Interviewer: A glutamate sits on a strand of this bacterial BrnT family toxin, with a loop and a hydrophobic patch completing the site. The binder is a nanobody, numbered sequentially along its chain.

The target is: MDDGSFQWDGDKAARNVAVHGITFETARSVFRDPFALEWTDTREAYGEERYVILGMVENRLLYVVYTLRGEAIRIISARGAEPQERRRYHDDNA

The starting binder is: EVQLVESGGGVVQPGGSLRLSCAASGFSIKHYAMSWVRQAPGKGPEWVSSIRLAETIKYYADSVKGRFTISRDNSKNTLYLQMNSLRPEDTALYYCAKEFGLGRVSDYSSQGTLVTVSS

A model of the two together, with the target as the first chain:
């Protein structure tokens, strides 16, 4: 999928629903949360930077991994936040 | 040392435009969300706008939405605020900040740039 602003691999999106129950269409809304936390994902460094955004979508806190392709956001994975991540979100935004 | 230097302020008439710049040194702005904050005379600081690492993701206070545009040029390490349709209530000292939100007021160690909207 590629609409100029967002893009993703269809097979990865299907796997993400199968594993995490979250569509990438839902995950893109994480960028509407002005209080979302963001940092560089240092787990892998081959040729491109990856980022994590942790933000609220419809009263759910989501952990979304993405990269940048020109001006577009490429969503790589999305899952619900874990308890430690939930504490981080609330503590940093308190 | 981390430094943020604002410029581009001045006196304009209502309905006019100004473009503010914030030149950063000592760090790369591409790794941070960046914000504009303003403080009017006799008022507390007010968040104006923020831009995410993804430059297409921008946020605006309701009072400026549709009139102001935040942007940045990572190759010049510079943040911008294009201000159009200026009103007297936009009169304030404008600061840029590394990272999002008013909770980082101490990051406003620069002098800011004064915008005065007056007929």
């Amino acid at each position: 999928m590629d609409d100029g602003s967002f893009q993703w691999d269809g097979d990865k999106a299907a796997r993400n629903v199968a594993v995490h129950g979250i569509t990438f269409e839902t995950a893109r809304s994480v960028f509407r949360d002005p209080f979302a936390l963001e940092w560089t994902d240092t787990r892998e460094a081959y040729g491109e930077e990856r980022y994590v955004i942790l933000g609220m979508v419809e009263n759910r806190l989501l952990y979304v991994v993405y990269t940048l392709r020109g001006e577009a956001i490429r969503i790589i994975s999305a899952r619900g936040a874990e308890p430690q991540e939930r504490r981080r979100y609330h503590d940093d935004n308190a | 040392e981390v430094q943020l230097v604002e410029s581009g302020g001045g006196v304009v008439q209502p309905g006019g435009s100004l473009r503010l710049s914030c030149a950063a040194s000592g760090f790369s702005i591409k790794h941070y969300a960046m914000s504009w904050v303003r403080q009017a005379p006799g008022k507390g600081p007010e968040w104006v706008s923020s831009i995410r690492l993804a430059e297409t993701i921008k946020y605006y206070a309701d009072s400026v939405k549709g009139r102001f545009t935040i942007s940045r040029d990572n190759s010049k390490n510079t943040l911008y605020l294009q201000m159009n349709s200026l009103r007297p209530e936009d009169t304030a000292l404008y600061y840029c900040a590394k990272e999002f939100g008013l909770g980082r007021v101490s990051d406003y160690s620069s002098q800011g740039t004064l915008v005065t909207v007056s007929s």

How do they meet?

Designer: Binder Arg52 pairs with that glutamate, Glu38, while nearby binder residues cover the loop around target Pro34 and the patch at Phe31 and Ile73. Every structure here, and every gain, loss or tie, is a computed estimate rather than a measurement.

Interviewer: Each round edits the parent sequence, meaning the best design so far. We begin with I57Q and F100E. Binder Ile57 rests on target Phe31 and Ile73, and Phe100 on target Pro34 and Phe35. Tighter, looser or the same?

Designer: Looser, by prediction, with no reliable placement on the target. Both swaps put polar groups against hydrophobic surfaces, a likely cost, but their effects can't be separated.

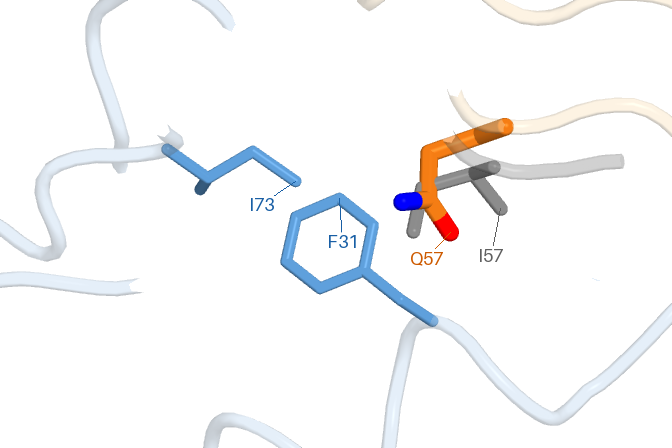
I57Q is shown with the old side chain in gray, the new one in orange, and target Phe31 and Ile73 in blue. The close-ups each come from a single predicted structure, whose polar contacts are dashed; only those that persist from model to model count as bonds in the text.

Interviewer: Binder Ala54 touches target Ile73. Would an A54W variant lose grip?

Designer: Yes, its predicted grip loosens, and how it sits becomes uncertain. There is probably too little room for tryptophan's double ring.

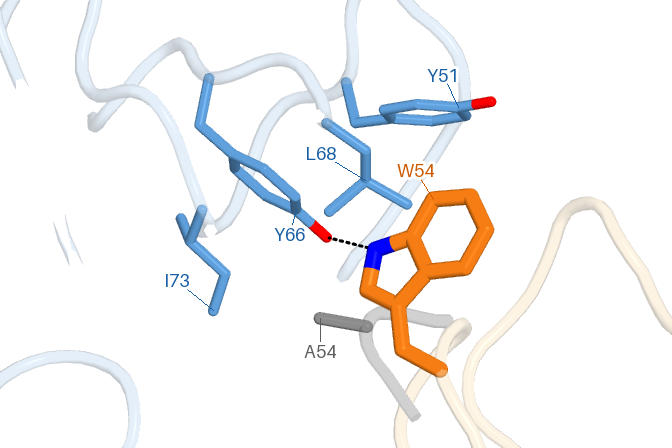
A54W is shown with target Tyr51, Tyr66, Leu68 and Ile73.

Interviewer: Take R52M with Y59I. Besides its salt bridge, Arg52 hydrogen-bonds to the target backbone at Pro34 and Ala36, as Tyr59 does at Phe31 and Asp33. Is the target bound less tightly?

Designer: Yes, less tightly in the model, and no clear binding arrangement emerges. Neither new side chain can supply those polar bonds, which may explain the loss.

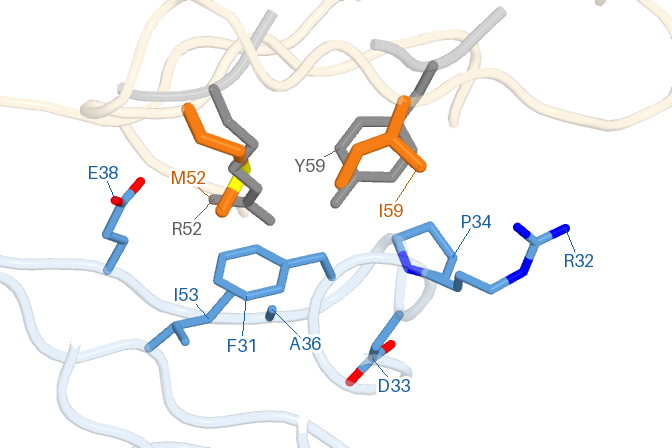
R52M and Y59I appear with target Phe31 through Pro34, Ala36 and Glu38.

Interviewer: What is the verdict on L53I with Y59L? Binder Leu53 lies against target Glu38 and Tyr51, while Tyr59 makes its backbone bonds and covers target Arg32 through Pro34.

Designer: Predicted binding is far tighter, and this becomes the parent sequence. Binder Ile53 keeps both neighbours and adds a hydrogen bond from its own backbone to Glu38. Leu59 touches target Arg32 and Pro34 without tyrosine's bonds. Binder Trp47 now meets Pro34, and Arg52 trades target Ala36 for the Phe31 backbone. This round alone can't credit either swap.

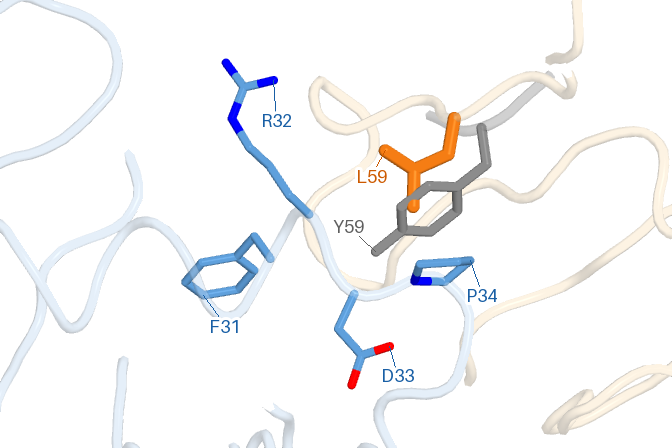
Y59L is shown with target Phe31, Arg32, Asp33 and Pro34.

Interviewer: With binder Ile53 now against Glu38 and Tyr51, would I53Y loosen the grip?

Designer: Yes, the computed loss is large, and the binder finds no convincing position. A long aromatic side chain probably overfills a space suited to a compact one.

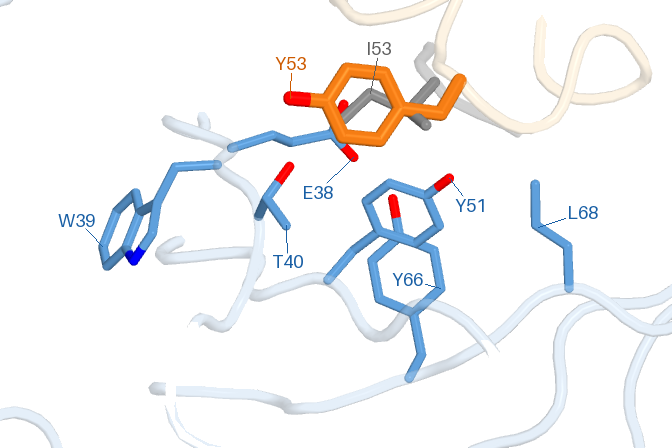
I53Y appears among target Glu38, Trp39, Thr40, Tyr51, Tyr66 and Leu68.

Interviewer: Binder Gly103 has no lasting target contact. Is binding weaker after G103A?

Designer: No, it is predicted to be about equal, so the parent sequence stays. The added methyl only grazes target Ala94, apparently too little to matter.

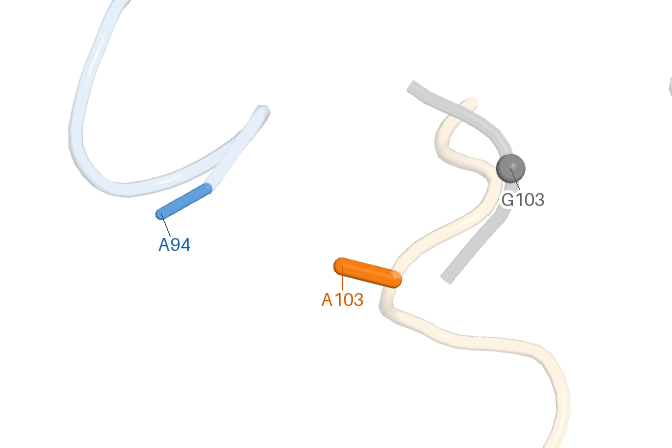
G103A is shown near target Ala94, with the old binder laid onto the new pose.

Interviewer: I57L changes the branching of the side chain on target Phe31 and Ile73. Tighter, looser or the same?

Designer: Looser, the prediction says. Leucine reaches the same residues, but Arg52 loses its salt bridge to Glu38. Isoleucine's shape may help align this part of the binder, so hydrophobicity alone seems insufficient.

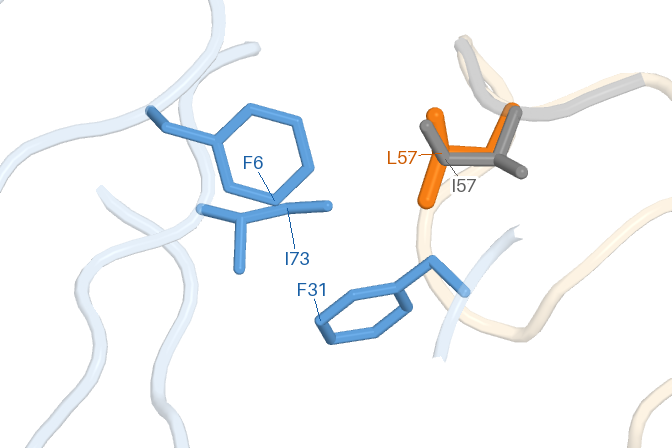
I57L is shown with target Phe6, Phe31 and Ile73.

Interviewer: In the parent sequence, Arg52 bonds to target Glu38 and the backbone of Phe31 and Asp33, while Thr56 leans on target Glu71. Would R52D with T56S cost grip?

Designer: Yes, a great deal in the model, leaving no trustworthy placement. Aspartate brings a negative charge toward Glu38, so repulsion is plausible. The serine's share is unknown.

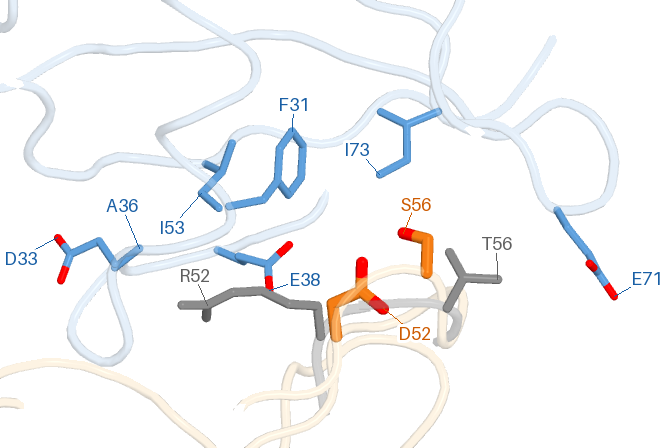
R52D and T56S are laid onto the earlier design's pose, near target Phe31, Asp33, Glu38 and Glu71.

Interviewer: Binder Leu102 just brushes target Phe35. Is the target held less tightly after L102I?

Designer: No, about as tightly by this estimate, and the swap isn't kept. Ile102 makes no stable contact, but there seems to be little to lose.

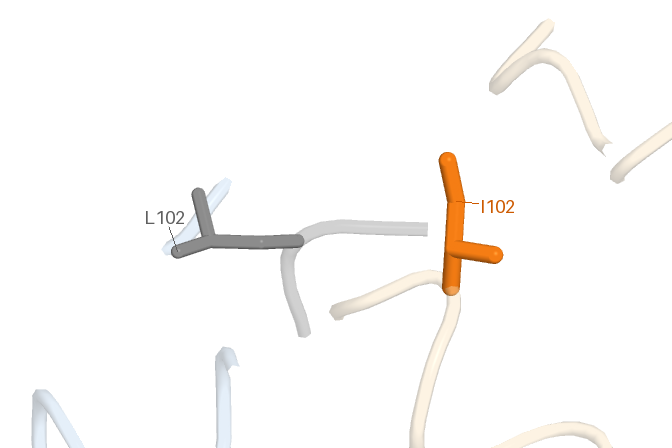
L102I is shown with the old binder laid onto the new pose and no target residue close enough to draw.

Interviewer: Your verdict on F100M with G101M? Binder Phe100 now only skims target Pro34, and Gly101 skims Phe35.

Designer: Much the same predicted binding, so neither carries forward. Met100 settles against Pro34 and Phe35, Met101 has no regular partner, and Arg52 regains its bond to the Ala36 backbone. Extra contacts need not bring a gain.

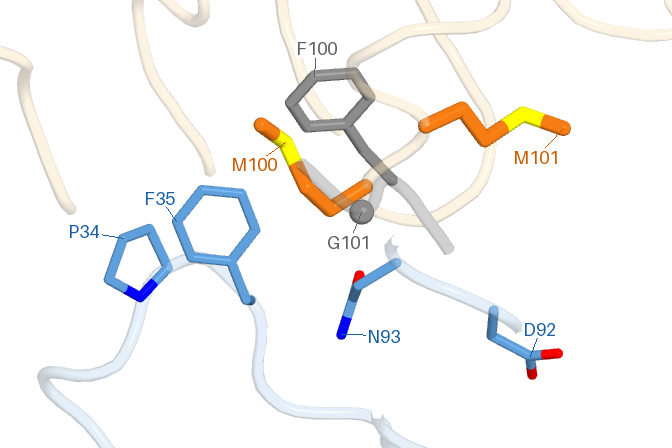
F100M and G101M appear with target Pro34, Phe35, Asp92 and Asn93.

Interviewer: Binder Leu102 and Arg104 lightly touch target Phe35 and Asp92, respectively. Would L102K with R104F lose grip?

Designer: No, the expected grip is about the same, and the parent sequence stands. Lys102 grazes target Asn93, and Phe104 holds nothing steadily. The contacts exchanged are probably too marginal to count.

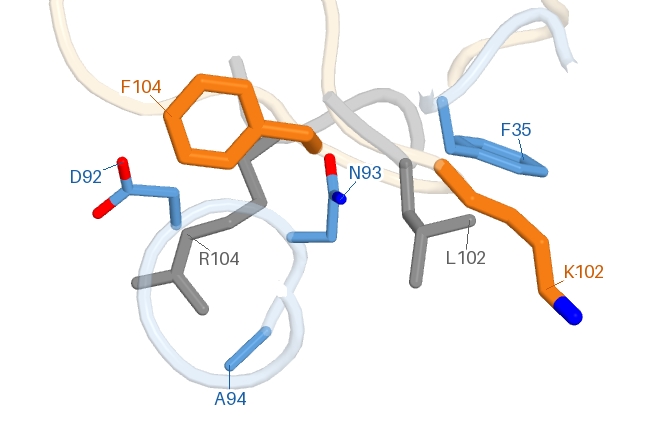
L102K and R104F appear with target Phe35, Asp92, Asn93 and Ala94.

Interviewer: L59Y restores tyrosine where leucine rests on target Arg32 and Pro34. Is the target bound less tightly?

Designer: No, more tightly in the prediction, making this the parent sequence. Tyr59 lies along target Asp33 and Pro34 and hydrogen-bonds to the Phe31 backbone. Arg52 gives up Phe31 for the backbone of Pro34 and Ala36, while binder Trp47 leaves Pro34. Tyrosine likely suits this loop by offering both a ring and a hydroxyl. That also points to L53I as the source of the earlier gain.

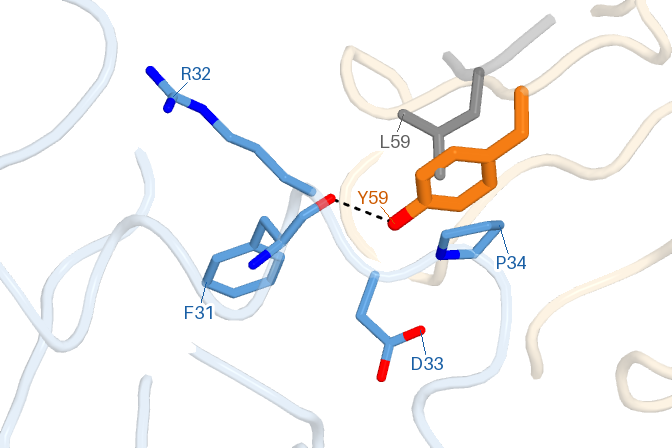
L59Y is shown with target Phe31, Arg32, Asp33 and Pro34.

Interviewer: Now A54P with Y59L, changing the alanine on target Ile73 and that same tyrosine. Tighter, looser or the same?

Designer: Far looser, as modelled. Pro54 reaches target Phe31, Tyr66, Leu68 and Ile73, and Thr56 meets Glu71, but Leu59 lacks the backbone bond and Arg52 no longer rests on Ala36. The previous round implies that leucine costs something. The larger drop here suggests proline does too, perhaps through its bulk or rigid backbone.

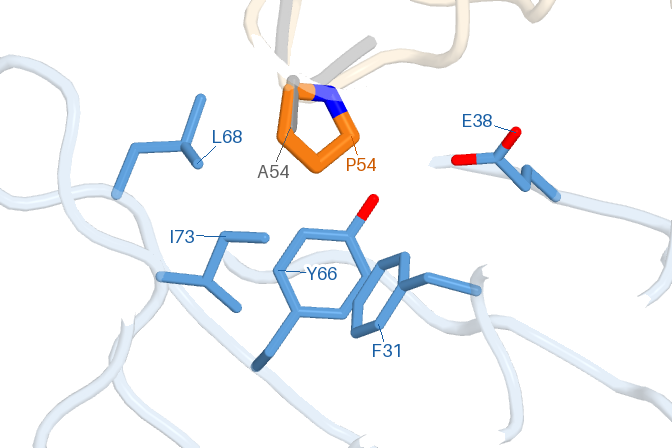
A54P is shown with target Phe31, Glu38, Tyr66, Leu68 and Ile73.

Interviewer: Would A54R alone, replacing that small contact with Ile73, loosen the grip?

Designer: Yes, the computed grip weakens. Arg54 touches target Leu68, Glu71 and Ile73 and bonds to the Glu71 backbone, but the binder shifts and its Ile57 loses Ile73. As with tryptophan and proline, outgrowing alanine seems to disturb the fit.

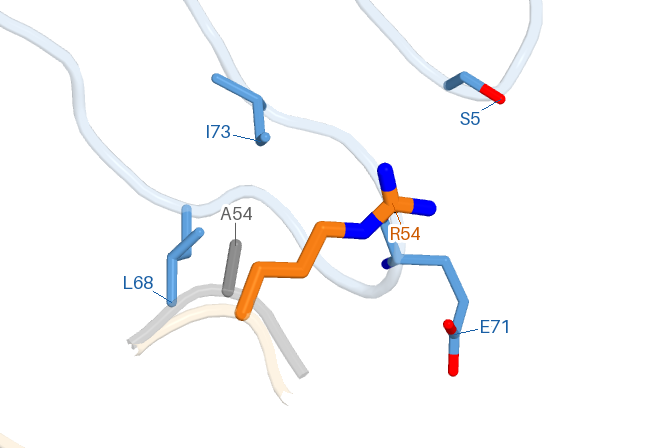
A54R is shown with target Ser5, Leu68, Glu71 and Ile73.

Interviewer: In the current parent sequence, neither Phe100 nor Leu102 keeps a steady target contact. Is binding weaker after F100V with L102R?

Designer: No, it is predicted to be stronger, and both swaps enter the parent sequence. Arg102 lies against target Phe35, while Val100 has no lasting partner. Arginine can interact favorably with an aromatic ring, a possible explanation, but neither swap is tested alone.

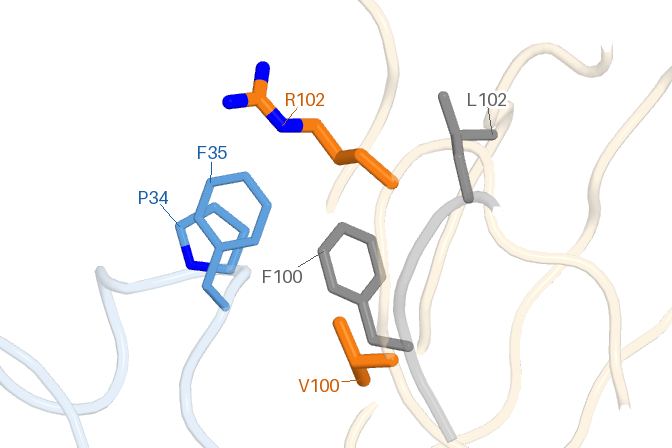
L102R and F100V appear near target Pro34 and Phe35, with the old binder laid onto the new pose.

Interviewer: What about I53L? Binder Ile53 contacts target Glu38 and Tyr51, with its backbone bonded to Glu38. Tighter, looser or the same?

Designer: Far looser, by prediction, so isoleucine stays. Leucine keeps the same contacts, including the hydrogen bond, so they don't explain the drop. The result does isolate a strong preference for isoleucine.

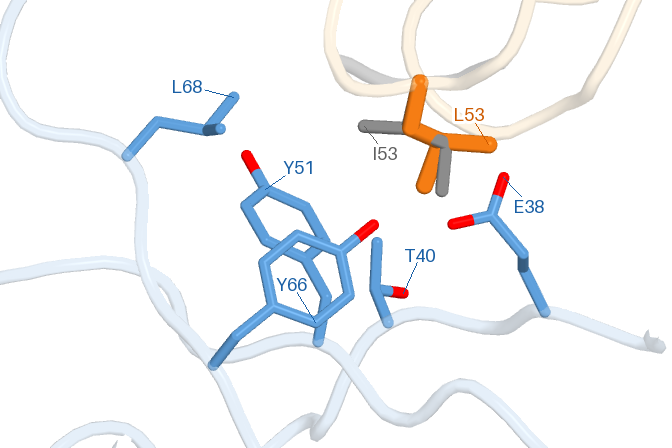
I53L is shown with target Glu38, Thr40, Tyr51, Tyr66 and Leu68.

Interviewer: Binder His31 touches target Glu49, and Arg52 ties Glu38 to the target backbone at Asp33, Pro34 and Ala36. Would H31Q with R52W lose grip?

Designer: Yes, the expected loss is large, with no dependable bound structure. Tryptophan lacks arginine's charge and its fan of hydrogen-bond donors, a likely cause, though H31Q may contribute.

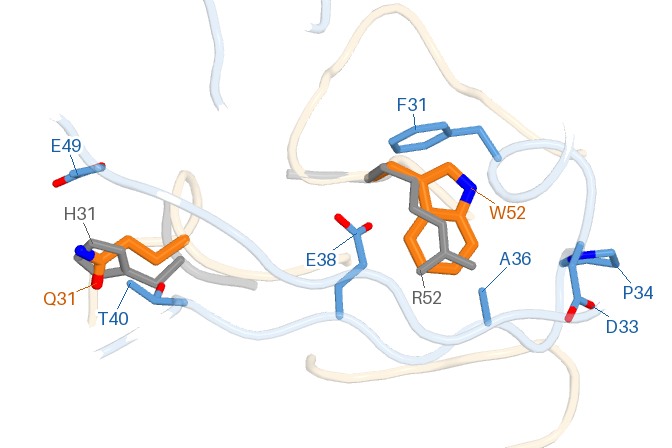
R52W and H31Q appear with target Asp33, Pro34, Ala36, Glu38 and Glu49.

Interviewer: R52G with R104G changes that same arginine and another that now bonds to the backbone of target Asp92. Is the target bound less tightly?

Designer: Yes, less tightly in the model. Gly52 scarcely reaches Glu38, and Gly104 has no consistent contact. Losing the arginines' polar bonds probably accounts for it, in unknown proportions.

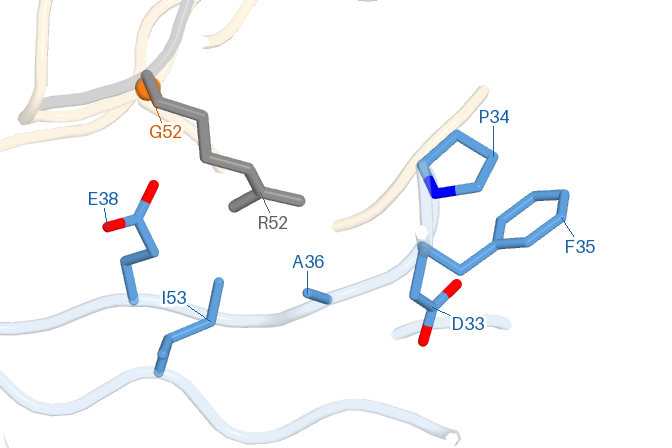
R52G is shown with target Asp33 through Ala36 and Glu38.

Interviewer: Which design ranks best overall?

Designer: The one carrying L53I, F100V and L102R, with Tyr59 as at the start. It is predicted to bind far more tightly than the starting binder, and its interface is modelled with confidence.

Its sequence is: EVQLVESGGGVVQPGGSLRLSCAASGFSIKHYAMSWVRQAPGKGPEWVSSIRIAETIKYYADSVKGRFTISRDNSKNTLYLQMNSLRPEDTALYYCAKEVGRGRVSDYSSQGTLVTVSS

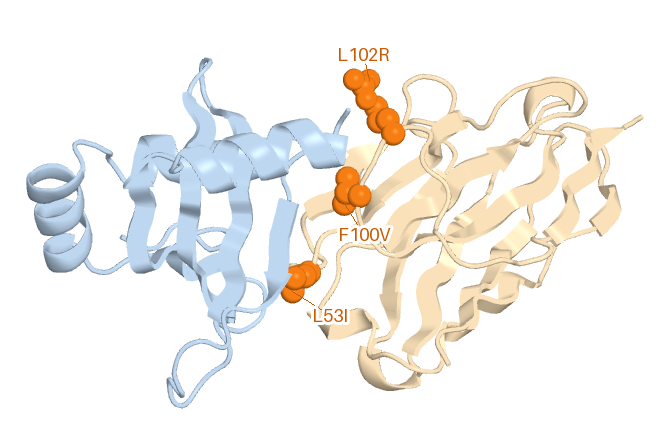
The whole complex shows the target in pale blue and the binder in pale orange, with the side chains changed by L53I, F100V and L102R as orange spheres.

Interviewer: So what does this target want from a binder?

Designer: The predictions favor an interface carried by binder positions 52 to 59. Arginine at 52 links target Glu38 to the loop backbone, and every variant replacing it fares worse, though always alongside another swap. Isoleucine is preferred even to leucine at 53, against target Glu38 and Tyr51, and at 57, against target Phe31 and Ile73. Position 54 favors a small alanine, and 59 a tyrosine that can both cover the loop and hydrogen-bond to the backbone.

Binder positions 100 to 104 are more tolerant, with Val100 and Arg102 favored as a pair. The predictions argue against removing or reversing the charge at 52, adding bulk at 53 or 54, and accepting extra contacts that disturb the central fit.